# Fitting a nanobody to a MoaD/ThiS family protein

A binder must give each surface it covers a fair exchange for the water it displaces. On the MoaD/ThiS family protein from Thermogladius, the site mixes nonpolar strand residues with loops containing prolines, serines and acidic groups. The problem is to cover the nonpolar parts without crowding them or stranding polar groups.

Target sequence: MLEVYIKAYGVLGDYVREGRYTFREGVTVRELVETLVPLEVRRRFSIVVFVNDEPAPESRVVYNGDRVVLLPPSSGG

Starting nanobody: QVQLQESGGGLVQPGGSLRLSCAASGRISSRHLDSWFRQAPGKEREFVATADWADGEAFYADSVQGRFTVSRDNAKNTVYLQMNSLKPEDTAVYYCAIINYYGGLDVEAYWGQGTQVTVSS

Predicted starting complex, target first:
Amino acid sequence: MLEVYIKAYGVLGDYVREGRYTFREGVTVRELVETLVPLEVRRRFSIVVFVNDEPAPESRVVYNGDRVVLLPPSSGG
Amino acid sequence: QVQLQESGGGLVQPGGSLRLSCAASGRISSRHLDSWFRQAPGKEREFVATADWADGEAFYADSVQGRFTVSRDNAKNTVYLQMNSLKPEDTAVYYCAIINYYGGLDVEAYWGQGTQVTVSS
């Protein structure tokens, strides 16, 4: 099992509380976000993910002790 | 491809100010974040600031909140980082990044080469 620290900014904070989370080893950014954020929210917003302060693609594998940040860029207004 | 070139780094005394520039060439998605990262000697690269293309909504690392401001000049296709009240802890190579986003989690990041900022008396 992995432990990662997650912080979500803006509207995403309504769905993802800041704190430590546990996942199976081999979890990707995509799987992490799909676990935490409802489909309808993911359809309305782009979500930019940083892992250890670097922008990460959805295929990025997350490791124990990683810090994950979720940002909701504007969708146009 | 997008190419980024940072400039404006240098030596400055504690409490001073610098403005970094990041000139972009090539095609940038209209949907992007204008971002800055930094790497101090012997440390991992860390997030500094980002601002959204649409309305300039910005997020800052706690260590720089209130001291740094990201902005963009669309006519020059240039991103800026205004750094005020500089501290020795701000000494680092500063990198700009353009993070294109395409919906969902689909992103592409482009990085500059870095510019050195040294804060020392």

All structures here are computed, and every effect on binding is a prediction drawn from them, not a measurement. Residues are numbered sequentially along each chain, with no antibody numbering scheme. Each step mutates the template, the best nanobody so far, and is compared with it.

## Contacts from CDR3 and CDR2

Step 1 changes Tyr101 to Glu in CDR3 and is predicted to weaken binding. The tyrosine lies against target Ser46, Val48 and Pro73, whereas the variant has no reliable modeled position. A carboxylate is probably a poor replacement for a ring on this largely nonpolar surface.

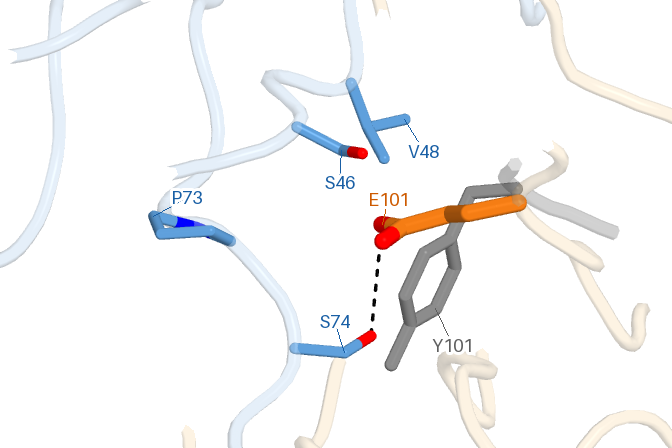
Tyr101 to Glu near target Ser46, Val48 and Pro73, with the old side chain gray, the new one orange and target residues blue. Throughout, dashed lines are the polar contacts of just the one model drawn; the text follows the consensus of the predictions, so the two can differ.

Step 2, Phe59 to Leu in CDR2, is expected to leave binding about the same. Leucine still meets target Tyr9 and Leu71 but loses Pro72. Binder Asp52 gains a hydrogen bond to the backbone of target Ser74, which may compensate. The template stays.

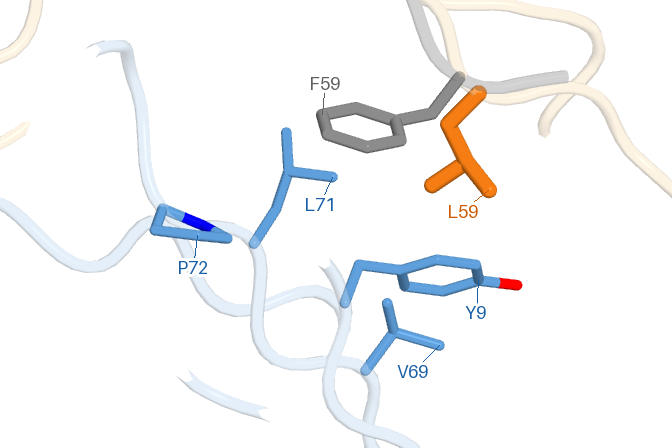
Phe59 to Leu near target Tyr9, Leu71 and Pro72.

In step 3, Leu105 to Ala in CDR3 also makes little predicted difference. Leucine reaches target Arg30, Val33, Ile47 and Glu58; alanine only grazes Pro57 and Glu58. Binder Phe59 and Trp111 lose contacts too, but new hydrogen bonds from binder Asp52 and Asp55 to target Ser74 may offset this. Leucine is retained.

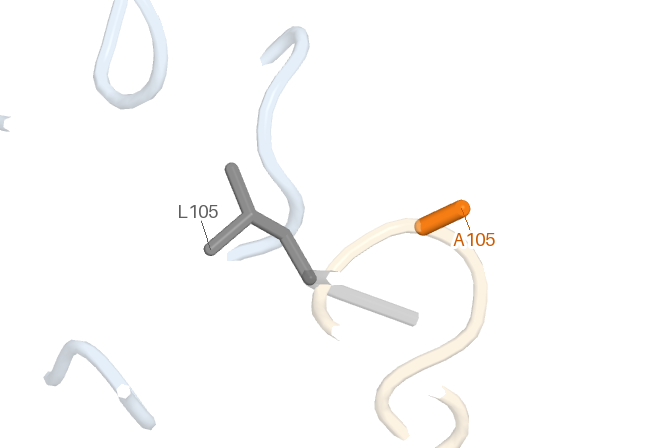
Leu105 to Ala, with the old binder overlaid on the new pose and no target residue near enough to draw.

## Around target Phe50, Pro55 and Ser74

Step 4 changes Ile99 to Lys in CDR3, which is expected to hurt. Isoleucine rests on target Phe50 and Pro55, and with lysine no dependable complex emerges. Burying a charge against these nonpolar rings is likely to be costly.

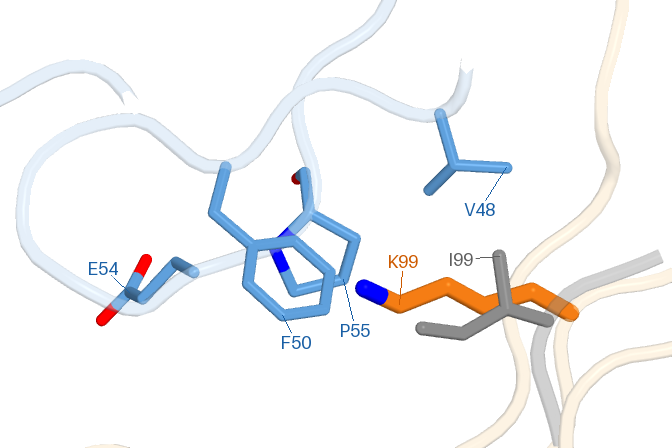
Ile99 to Lys, overlaid on the template's pose, near target Phe50 and Pro55.

Step 5, Ile99 to Tyr, is likewise predicted to weaken binding, and the placement is again uncertain. Tyrosine could in principle stack with target Phe50 and Pro55, so the result suggests that shape matters as well as charge.

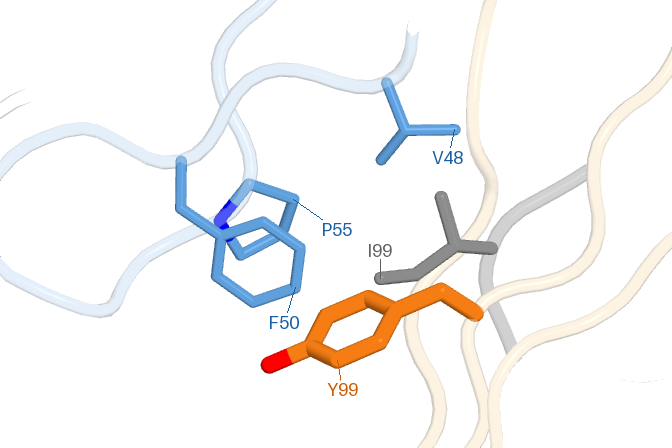
Ile99 to Tyr near target Val48, Phe50 and Pro55.

With Asp55 to Leu in CDR2, step 6 is expected to give a weaker binder. The aspartate only brushes target Ser74, and the variant finds no settled position. A bulky nonpolar group may suit this polar loop poorly.

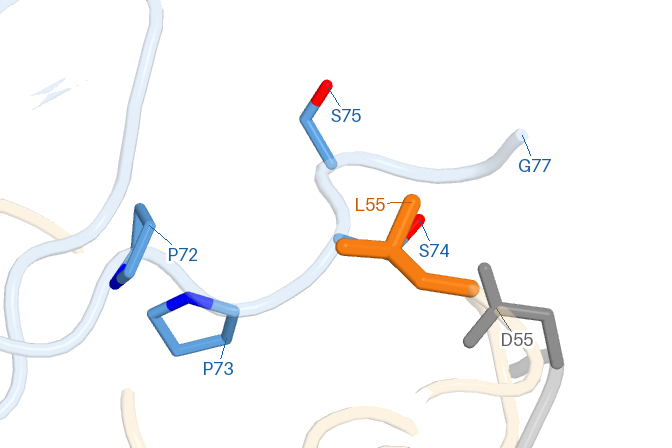
Asp55 to Leu, overlaid on the template's pose, near target Pro73, Ser74 and Ser75.

Step 7, Ala109 to Phe in CDR3, leaves predicted binding essentially unchanged. The ring keeps target Pro55 and adds Val48 and Phe50, while binder Ile99 trades Pro55 for Val48 and binder Asp52 gains target Ser74. The extra contact brings no clear benefit, and the template stands.

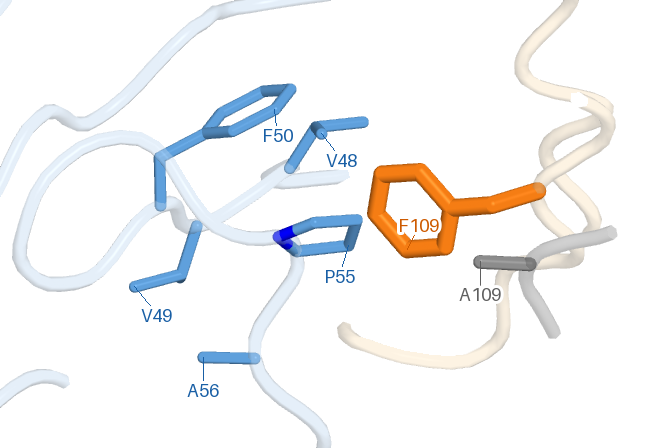
Ala109 to Phe near target Val48, Phe50 and Pro55.

## Across the three binding loops

Step 8 combines Asp52 to Leu in CDR2 with Leu105 to Thr, and is expected to be neutral. Residue 52 still touches target Pro73. Threonine keeps target Val33 and Ile47, exchanges Arg30 for Val49, and hydrogen bonds to Glu58. The two effects cannot be separated, and neither mutation is kept.

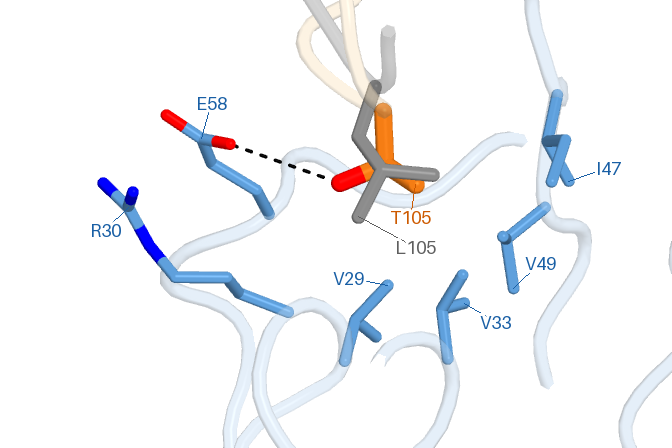
Leu105 to Thr near target Val33, Ile47, Val49 and Glu58.

Step 9, Leu33 to Thr in CDR1, is expected to hurt. Leucine spans target Val48 and Pro73, while the variant cannot be placed with confidence. The shorter, more polar threonine probably covers that surface less well.

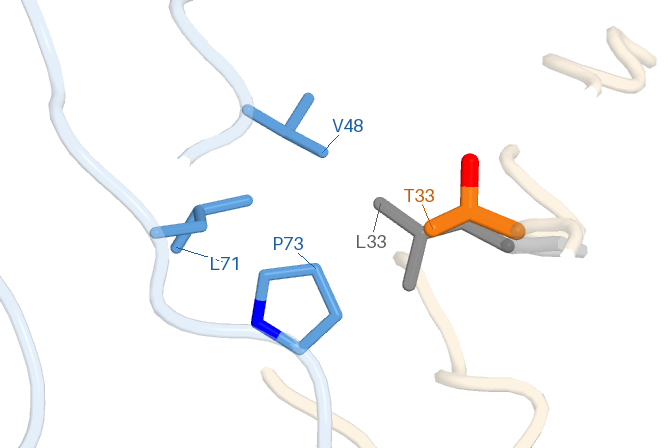
Leu33 to Thr, overlaid on the template's pose, near target Val48, Leu71 and Pro73.

For step 10, Arg31 to Gln in CDR1, predicted binding hardly moves. Neither side chain makes a persistent target contact here, which fits the result. Arginine remains.

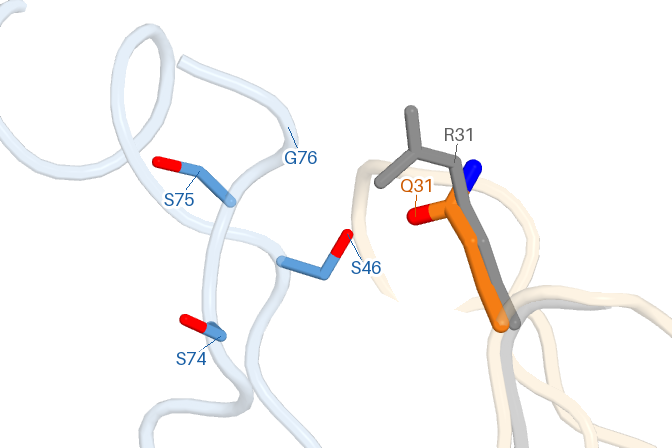
Arg31 to Gln near target Ser46, Ser74 and Ser75.

## CDR3 and its CDR2 neighbors

Step 11 pairs Gly104 to Thr with Ala109 to Pro and is predicted to strengthen binding. Glycine forms a backbone hydrogen bond with target Ile47; threonine here only skims target Phe45, Ser46 and Ile47. Proline keeps alanine's contact with target Pro55, and binder Asp52 gains target Ser74.

These contacts do not explain the gain well. Both mutations restrict backbone motion and may help hold CDR3 in shape, though neither can be credited alone. Both enter the template.

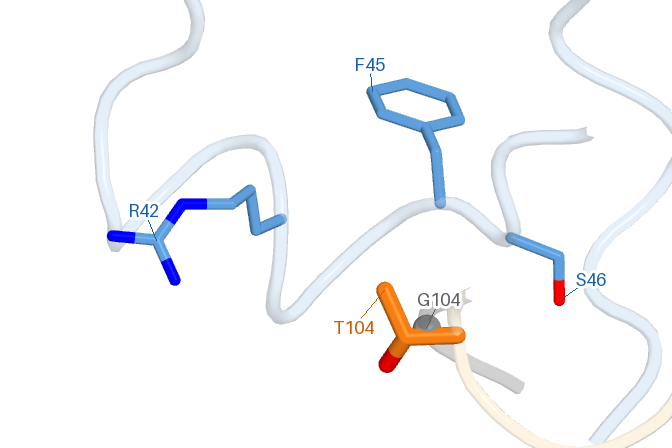
Gly104 to Thr near target Arg42, Phe45 and Ser46.

Step 12, Pro109 to Tyr, is predicted to weaken binding greatly. Proline sits against target Pro55, whereas the variant has no trustworthy arrangement. Since phenylalanine was tolerated in the earlier template, bulk alone is an unlikely cause; this version of the loop may depend on proline's constraint.

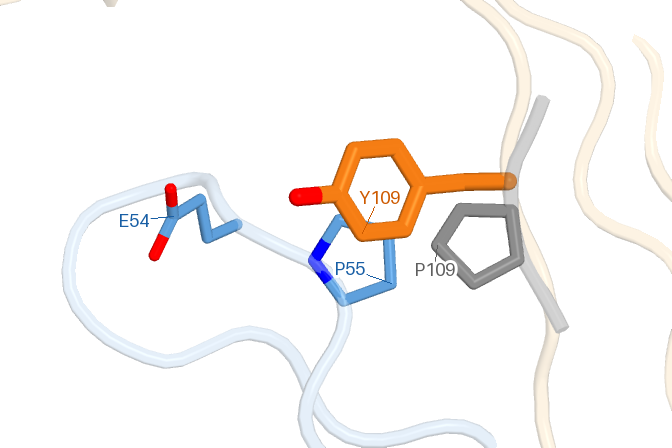
Pro109 to Tyr near target Glu54 and Pro55.

Step 13 makes Asp52 to Asn and Thr104 to Glu together, and is expected to hurt severely. In the template, Asp52 meets target Pro73 and Ser74, and Thr104 lies lightly along target Phe45 to Ile47. The variant has no convincing placement, and either mutation could be responsible.

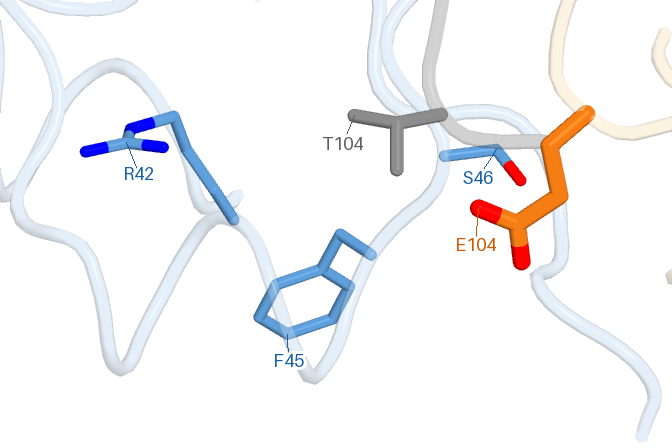
Thr104 to Glu, overlaid on the template's pose, near target Arg42, Phe45 and Ser46.

In step 14, Ile99 to Val is expected to yield a weaker binder. One carbon shorter, valine keeps target Pro55 but loses Phe50. Binder Tyr101 and Gly103 also lose their hold on target Ser46, although binder Leu105 gains target Val49. Isoleucine's reach seems to help seat the loop.

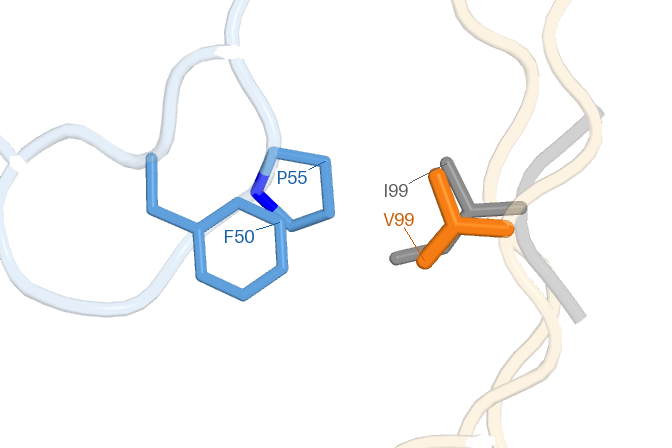
Ile99 to Val near target Phe50 and Pro55.

Step 15, Ile99 to Thr, is predicted to weaken binding sharply, leaving no reliable complex. Threonine is about as short as valine and brings a hydroxyl toward target Phe50 and Pro55. Together, the substitutions here suggest a need for both nonpolar chemistry and a close fit.

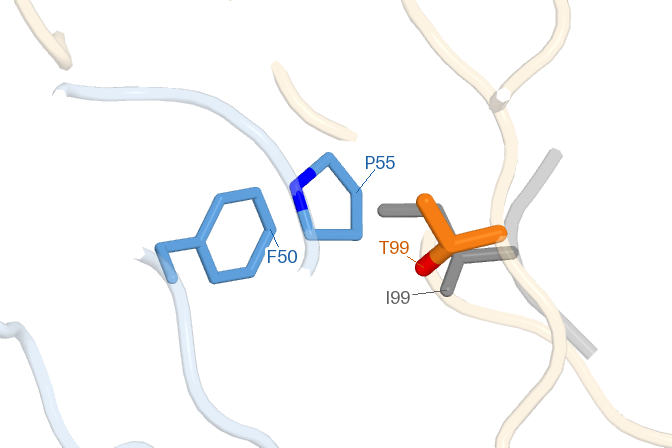
Ile99 to Thr near target Phe50 and Pro55.

Step 16 changes Glu57 to Trp in CDR2 and is expected to hurt. The glutamate has no lasting target contact and the variant's position is uncertain, so contacts offer no explanation.

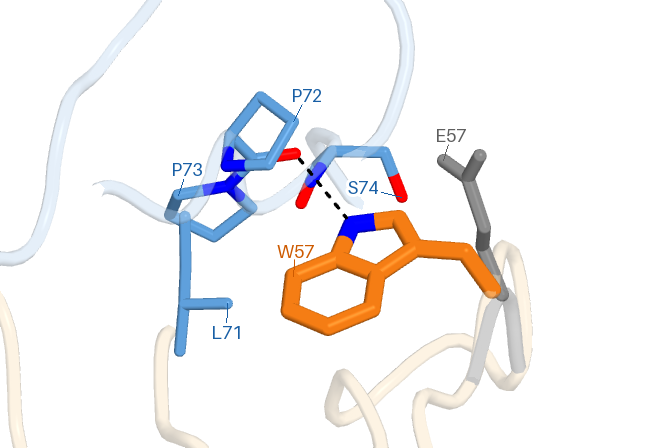
Glu57 to Trp near target Leu71, Pro72, Pro73 and Ser74.

Pro109 to Met, in step 17, is expected to make a much weaker binder, with no dependable placement. Methionine is nonpolar and could cover target Pro55, but like tyrosine it releases the backbone. This again points to proline's constraint mattering in this template.

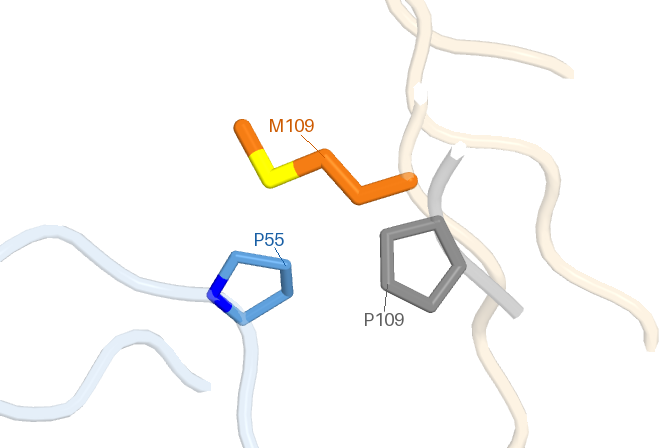
Pro109 to Met beside target Pro55.

## The polar edges

Step 18, Asp55 to Ser, is predicted to strengthen binding. Serine, like aspartate, only brushes target Ser74. Elsewhere, binder Asp52 loses its contact with that residue, and binder Asp106 comes close to the like charge of target Glu58, so the contacts do not account for the gain. Given the leucine result, a small, neutral polar group may simply suit this edge. Ser55 joins the template.

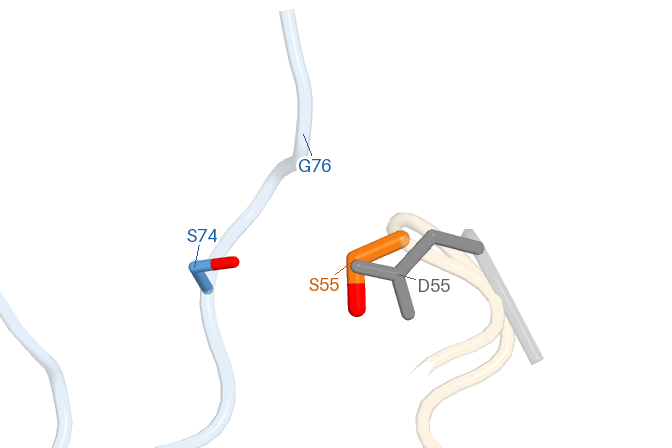
Asp55 to Ser near target Ser74 and Gly76.

Step 19 changes Asp106 to Gly in CDR3 and is expected to help. Glycine makes no steady target contact, but it removes the carboxylate beside target Glu58, probably relieving repulsion. Binder Arg31 gains a hydrogen bond to target Ser46, while binder Val107 loses target Pro55. Gly106 is kept.

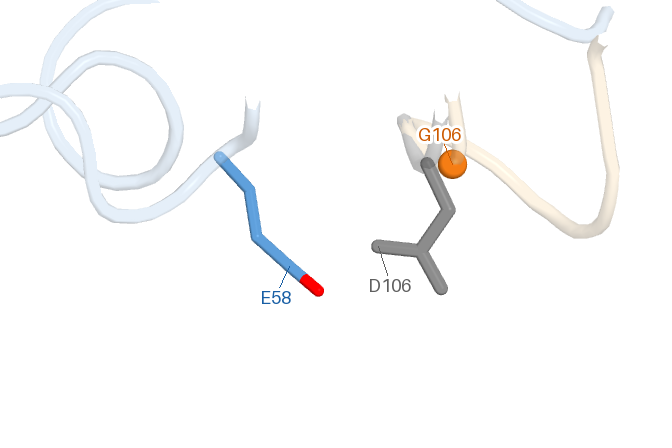
Asp106 to Gly near target Glu58.

## What the target asks of a binder

The best design overall carries Asp55 to Ser, Gly104 to Thr, Asp106 to Gly and Ala109 to Pro. It is expected to be a much stronger binder than the start, and its interface is modeled with confidence.

Final nanobody: QVQLQESGGGLVQPGGSLRLSCAASGRISSRHLDSWFRQAPGKEREFVATADWASGEAFYADSVQGRFTVSRDNAKNTVYLQMNSLKPEDTAVYYCAIINYYGTLGVEPYWGQGTQVTVSS

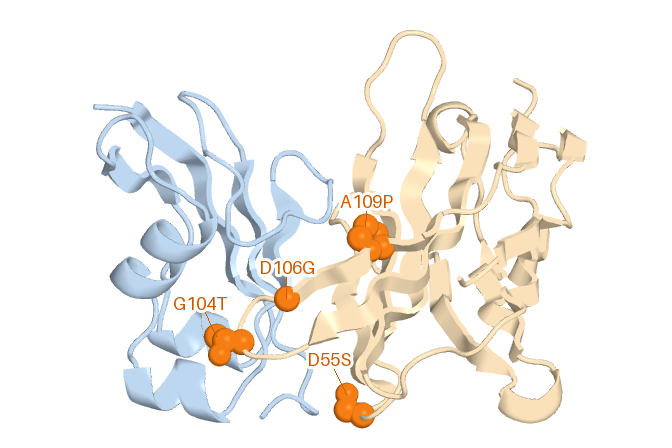
The final complex, with the target pale blue, the binder pale orange and side chains that differ from the start as orange spheres.

The predictions favor well-fitted nonpolar cover for target Val48, Phe50, Pro55 and Pro73. On the binder, that means isoleucine at 99, leucine at 33 and tyrosine at 101, with proline at 109 alongside Thr104. Framework Phe37, Phe47 and Trp111 extend this surface but are untested. Binder positions 59 and 105 appear more forgiving, accepting smaller side chains.

Polar contacts surround this core in the final model. Binder Arg31 and Gly103 hydrogen bond to target Ser46, the backbone of binder Thr104 pairs with target Ile47, and binder Asp52 bonds to the backbone of target Ser74. Binder Asp62 forms a salt bridge with target Lys7.

At the edges, the predictions favor a small neutral side chain at binder position 55 and no acid at 106, opposite target Glu58. They argue against charged or small polar groups in the nonpolar core, a shorter or bulkier residue at 99, leucine at 55, tryptophan at 57, and replacing Pro109 in the remodeled loop.